A phenylalanine, on a strand of an acyl-CoA thioesterase from a Rhodospirillales bacterium, marked one end of the site addressed by a 71-residue minibinder. Each effect reported here rests on how a predicted structure was rated at its interface, so structures and outcomes alike were computed rather than measured.

Target sequence: MSAWKETVRAVVFPWHCDQFGHMNVRWYAHWLDDAAFHVWAANGVTFRRMRELGVHTVSARTTTDFVRELVAGDMVVVWSAFSRLGRSSVTYQHRMRSVETGIEHARQEAIEVFFDPATRKSAPIPDEFRAAIEPMLVDPASAPD

Starting binder sequence: RRITVIIIVVFKDDDGEKISEIEFEIPEEDYDEFLRQLTAFFSDRFSFTESNDFDDDGDVDKVTLELNFKS

Computed backbone of the complex, before any changes:
């Protein structure tokens, strides 16, 4: 099973775009946020299971490279994978590409931290989640074409 | 009385060297509009990093925003 998962597929419409005809940064962020949920699910970790365990995460850091603008009529696909596990943190890798050309339009690295809401402090990644994603870790340089 | 958040905006060059740093204190509810205005200014190749610092109660204490210009 490939470590890189297709997590989002979307179409750019005129209402996604600003007065210059370019897709607004918030729509990049919107679809990249969706991608994070999908990459967990694609590796067998459901949102329902997260709720059952009372697991909470917070965004610690995101870095987004906006490489090429998108315009109405473009079709995008996002490929996602995990690249690192700490004690309480997980790092996502996302690549937003044109469906038609394969050209990369955006890249994101995102770090989330698991925490215990009762103590409001970081908490270890649940063992079952670690077991599910540890064998699927990628080198960010290995993203498929 | 409005709840505020400290925002540190850091501008970096192509090599990752800090060019300048500006501190803002804004109402928490204005953060999304602040972010939209900030990122709308830069439409070509750039990297944008958002880093959250949390206080002892688990609330966001400070946000650091880094903008790296790419050639």
């Amino acid at each position: 099973m490939s470590a890189w998962k297709e997590t989002v597929r979307a179409v750019v419409f005129p209402w996604h775009c600003d007065q210059f005809g370019h897709m607004n940064v918030r729509w990049y962020a919107h679809w990249l946020d969706d991608a994070a949920f999908h990459v967990w699910a694609a590796n067998g970790v459901t949102f329902r299971r997260m709720r059952e365990l009372g697991v909470h995460t917070v965004s610690a850091r995101t870095t987004t490279d906006f490489v090429r603008e998108l315009v109405a009529g473009d079709m995008v696909v996002v490929w996602s994978a995990f690249s690192r596990l700490g004690r309480s943190s997980v790092t996502y890798q996302h690549r937003m590409r044109s469906v038609e050309t394969g050209i990369e339009h955006a890249r994101q690295e995102a770090i989330e931290v698991f925490f215990d809401p009762a103590t409001r402090k970081s908490a270890p990644i649940p063992d079952e989640f670690r077991a599910a994603i540890e064998p699927m870790l990628v080198d960010p340089a290995s993203a498929p074409d | 009385r409005r709840i505020t958040v400290i925002i540190i905006v850091v501008f970096k060059d192509d090599d990752g060297e800090k060019i300048s740093e500006i501190e803002f204190e804004i109402p928490e509810e204005d953060y999304d509009e602040f972010l939209r205005q900030l990122t709308a200014f830069f439409s070509d190749r750039f990297s944008f990093t958002e880093s959250n610092d949390f206080d002892d109660d688990g609330d966001v204490d400070k946000v650091t925003l880094e903008l790296n210009f790419k050639s």

That phenylalanine was the target's F66. The binder's third strand paired with target residues A60 to F66 through backbone hydrogen bonds, and its first helix lay against target V25 and R26. All edits were to the binder, each set being made on and compared with the reference, the best design up to that point.

The R36->H/N52->D design was predicted to bind less strongly than the reference. Helix residue R36 had rested on target R26 despite their like charges, and strand residue N52 had hydrogen-bonded to the backbone of target S59 and A60. Aspartate lacks asparagine's side-chain donor, which may have mattered, but the variant could not be placed reliably.

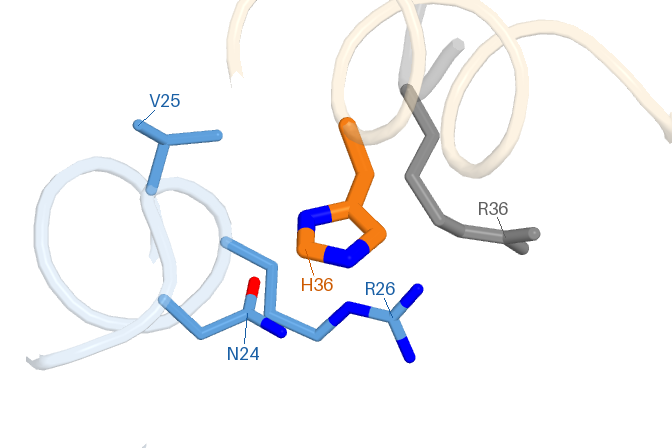
R36->H near target N24, V25 and R26, with the old side chain in gray, the new one in orange and target residues in blue. These views use one predicted model apiece and draw its polar contacts as dashes; some don't hold up in repeat predictions, and the text doesn't count them.

F48->L/T49->I/E50->Q was modelled as about as good a binder as the reference. These strand edits preserved the backbone bonds from positions 48 and 50 to target T64 and T62. I49 still lay against target R61, and replaced threonine's hydrogen bond to target T63 with packing.

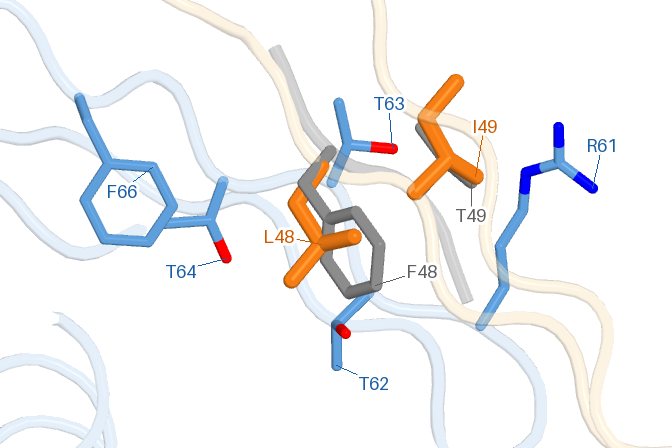
F48->L and T49->I beside target R61 to T64 and F66.

The affinity of E50->A/F54->Y was estimated to be close to that of the reference. The pose, however, changed. Position 50 paired with target T64 instead of T62, and position 54 moved from target V58 to pack along S59 to T62, with a backbone bond to A60. The strand had apparently slid by two residues.

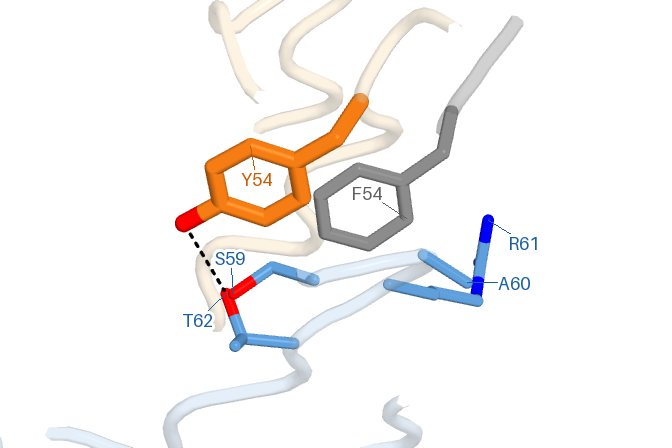
F54->Y with target S59 to T62, the old binder overlaid on the new pose.

In the predictions, R45->I/G58->Y looked like a large step backward. Strand residue R45 had leaned on target V67, and loop residue G58 had only grazed target R120. Tyrosine may have strained a loop that relied on glycine's flexibility, although no dependable pose emerged to show this.

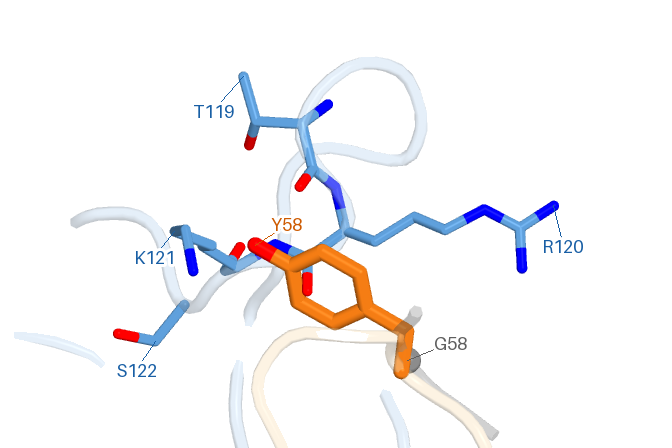
G58->Y near target T119 to S122, overlaid on the reference pose.

R45->E/S51->D was predicted to make binding neither tighter nor looser. E45 kept the contact with target V67 despite the reversed charge. On the strand, S51 had scarcely reached target A60 and R61, whereas D51 formed a salt bridge with R61, without net benefit to the design.

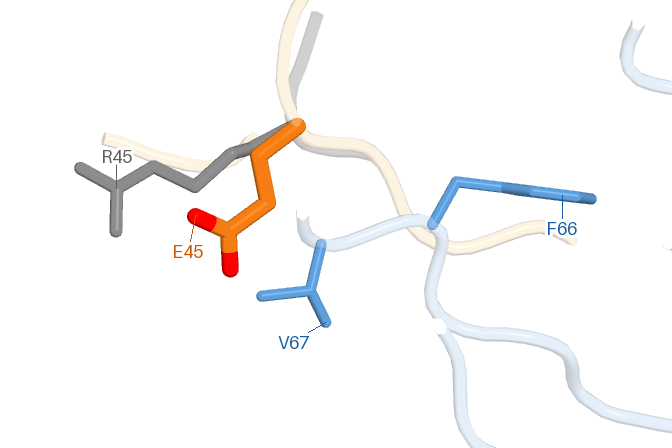
R45->E beside target F66 and V67.

R45->M/F54->N/G58->E was computed to bind far less strongly than the reference. It replaced the ring that had covered target V58 with a small polar group and again altered both R45 and the loop glycine. The resulting pose was too uncertain to single out a cause.

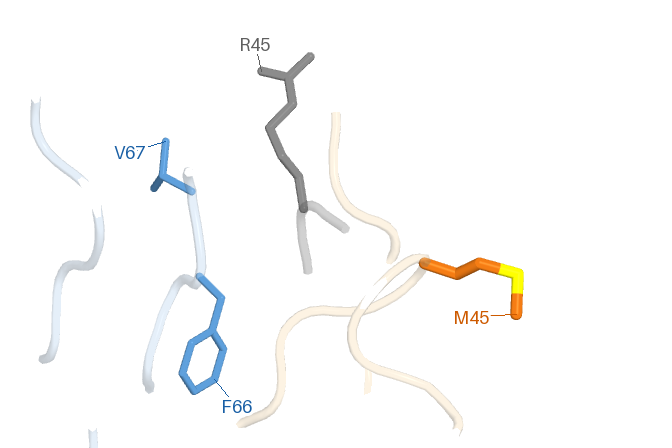
R45->M near target F66 and V67, overlaid on the reference pose.

F48->Y/G58->D was likewise modelled as a much worse binder. F48 had bonded to target T64 through its backbone, which tyrosine could also do in principle, but no trustworthy complex was obtained. Another large loss accompanying replacement of G58 cast suspicion on that edit without isolating it.

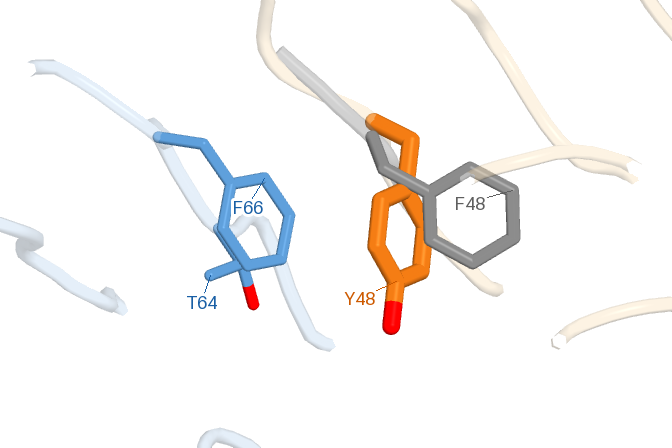
F48->Y with target T64 and F66.

The estimated affinity of T49->V/D56->G was far below that of the reference. Valine removed the hydroxyl that had bonded to target T63, and loop residue D56 had been at the fringe of target R120. No reliable pose resulted. Because the earlier I49 design had tolerated losing the hydroxyl, the loop edit was the likelier cause.

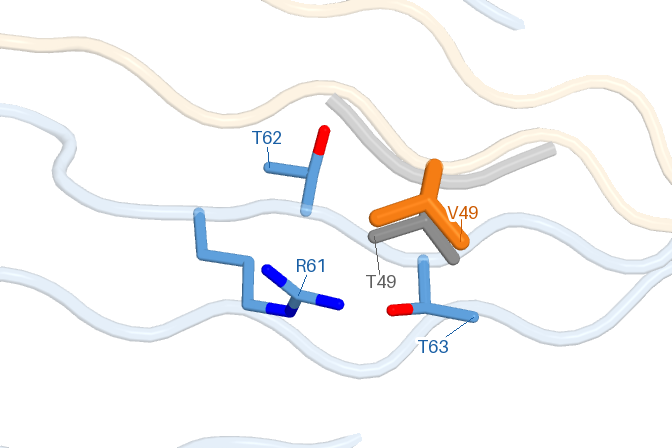
T49->V beside target R61, T62 and T63.

D44->V/F48->L looked like an improvement in the predictions. Loop residue D44 had made only marginal contact with target F66, whereas V44 nestled against target Y28 and F66 to E69. L48 kept the backbone bond to target T64, and R45 traded its packing on target V67 for a backbone bond to F66. A nonpolar side chain plausibly suited this partly aromatic patch better than a carboxylate, though valine was not tested alone. This design became the reference.

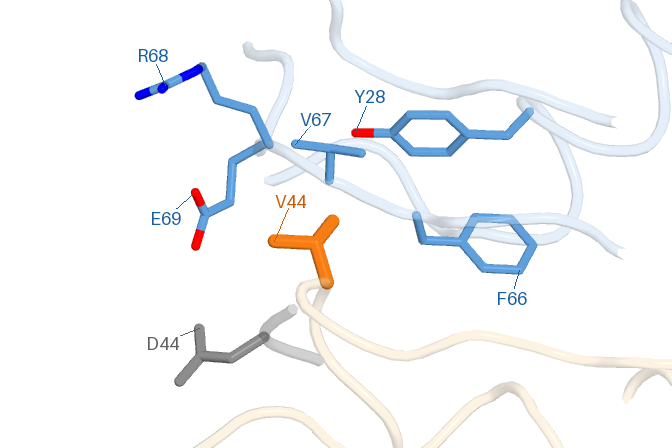
D44->V among target Y28 and F66 to E69.

V44->I/T49->K was predicted to make the binder much looser. I44 retained target V67 to E69 but lost both aromatic partners, Y28 and F66. K49 gave up the hydrogen bond to target T63 and brought a positive charge close to target R61, a probable repulsion. A new hydrogen bond from E50 to target T62 did not compensate.

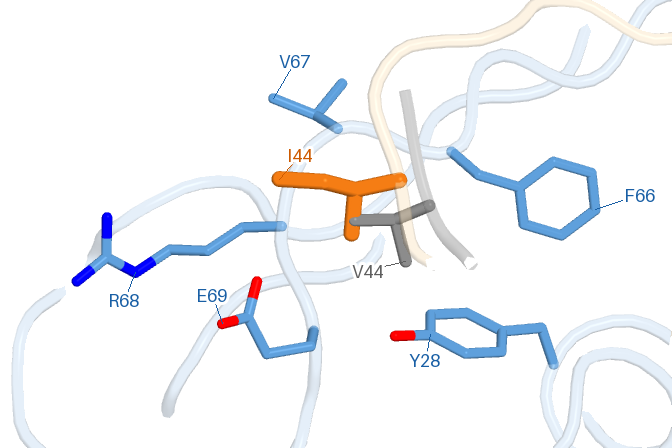
V44->I among target Y28 and F66 to E69.

R2->N/T39->L/S47->T was computed to bind more strongly than the reference. On the helix, T39 had only brushed target V25 in the reference, while the longer L39 packed on V25 and R26, and R36 lost its packing on R26. T47 preserved serine's hydrogen bond to target D65, and position 2 had no consistent target contact either way. Added nonpolar contact from leucine was the likeliest explanation, and all three edits were carried forward.

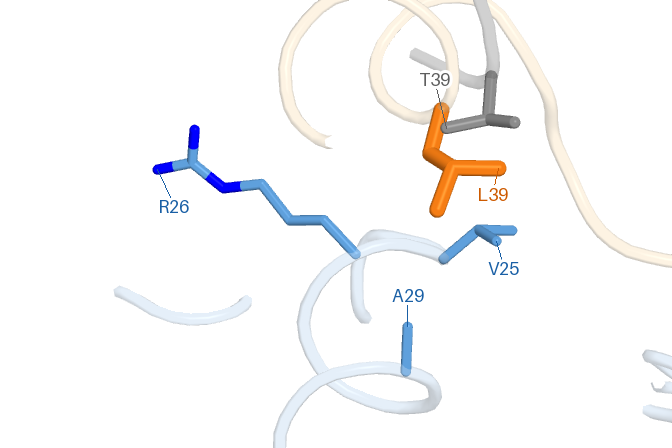
T39->L facing target V25, R26 and A29.

F42->Q/F46->Y/F54->L was modelled as a far worse binder. Loop position 42 lost its slight contact with target N24 and V25, and L54 no longer reached target V58. Y46 kept its backbone bond and packing with target F66 but left V25. The L39 contact with target R26 and a salt bridge from R45 to target E69 also disappeared. Reduced nonpolar packing at both ends of the strand probably outweighed new packing of T47 on target D65.

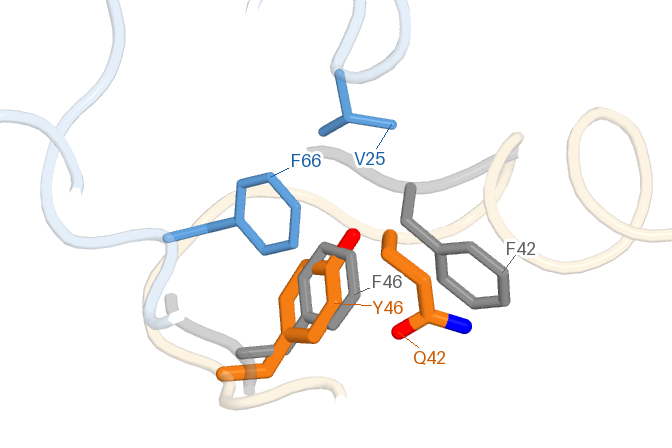
F46->Y and F42->Q near target V25 and F66.

The affinity of T49->L/D57->W was estimated to be much lower than that of the reference. Leucine could not repeat threonine's hydrogen bond to target T63, and tryptophan removed the acid through which loop residue D57 had paired with target R120. Without a credible pose, the lost salt bridge remained only a possible cause.

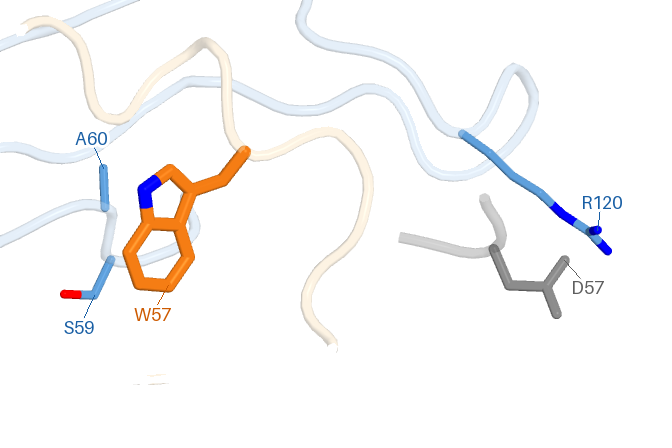
D57->W near target S59, A60 and R120, overlaid on the reference pose.

A40->S/R45->G looked like a step forward in the predictions. Helix position 40 lost its backbone bond to target N24, with serine just skimming N24 and R26. G45 kept the backbone bond to target F66 but gave up the salt bridge to E69. Target R26 gained a salt bridge from E33 and packing from R36 while losing L39, and T49 lost its bond to target T63. These mixed changes did not clearly explain the gain. Both edits entered the reference.

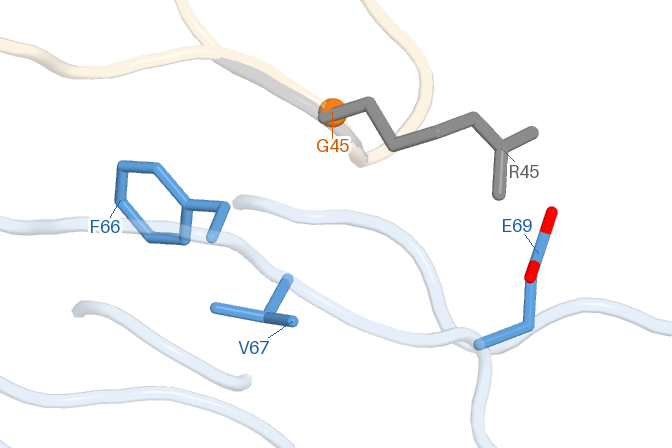
R45->G beside target F66, V67 and E69.

V44->I/E50->Y was predicted to loosen binding greatly. This time I44 kept all of valine's partners, so lost aromatic packing could not account for both isoleucine designs. Y50 retained the backbone bond to target T62 and reached target S59, but the salt bridges from E33 to target R26 and from D59 to target R120 were lost, which may have contributed.

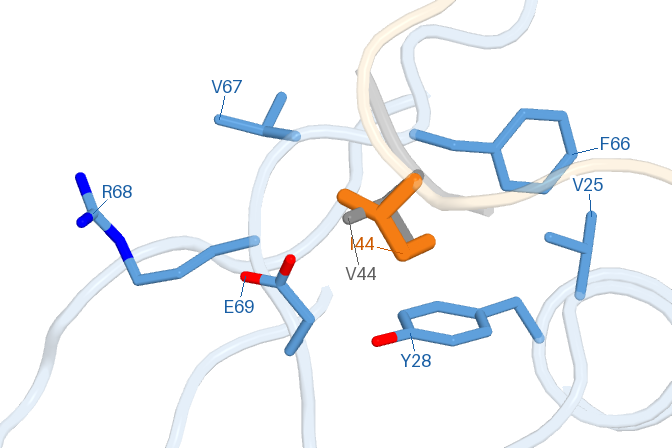
V44->I with target V25, Y28 and F66 to E69.

S51->G/G58->F was computed to bind far less strongly than the reference. Position 51 stayed marginal to target A60 and R61, while F58 packed on target V58 and F115, a clear gain in contact over glycine. T47, T49 and F54 also added contacts. However, E33 lost target R26, V44 lost target Y28, and N52 lost its bond to target S59. Glycine may have destabilized the strand, or phenylalanine distorted the loop.

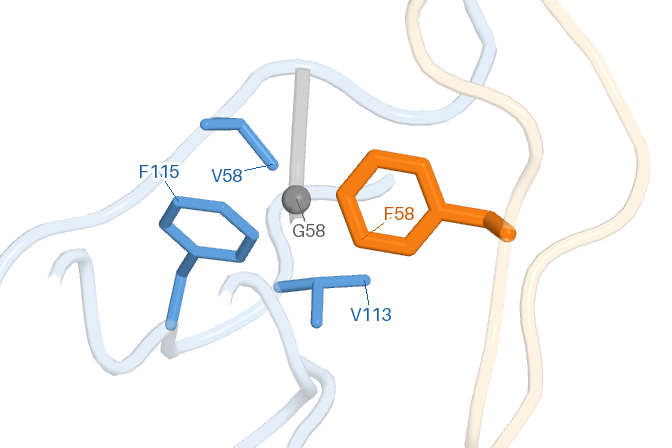
G58->F near target V58, V113 and F115, the old binder overlaid on the new pose.

The best design overall combined R2->N/T39->L/A40->S/D44->V/R45->G/S47->T/F48->L. It had a confidently modelled interface and was predicted to bind far better than the start.

Final binder sequence: RNITVIIIVVFKDDDGEKISEIEFEIPEEDYDEFLRQLLSFFSVGFTLTESNDFDDDGDVDKVTLELNFKS

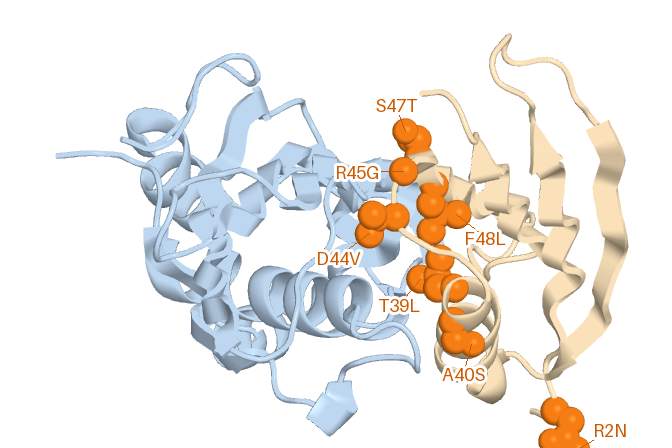
The final complex, with the target in pale blue, the binder in pale orange and side chains differing from the start as orange spheres.

For this target, the predictions favored a binder strand paired through its backbone at positions 45, 46, 48, 50 and 52, with some latitude in the side chains at 45, 48 and 50. They favored nonpolar packing at both ends: L39 and F46 on target V25 and F66, valine at 44 against target Y28 and F66 to E69, and an aromatic ring at 54 near target V58. Polar support came from a hydroxyl at 47 for target D65, an amide at 52 for target S59, and acids at 33 and 59 for target R26 and R120. They disfavored designs that replaced binder G58, removed the loop acids D56 or D57, enlarged V44 to isoleucine, or set a positive charge at 49 beside target R61, although each of these edits was tested only alongside others.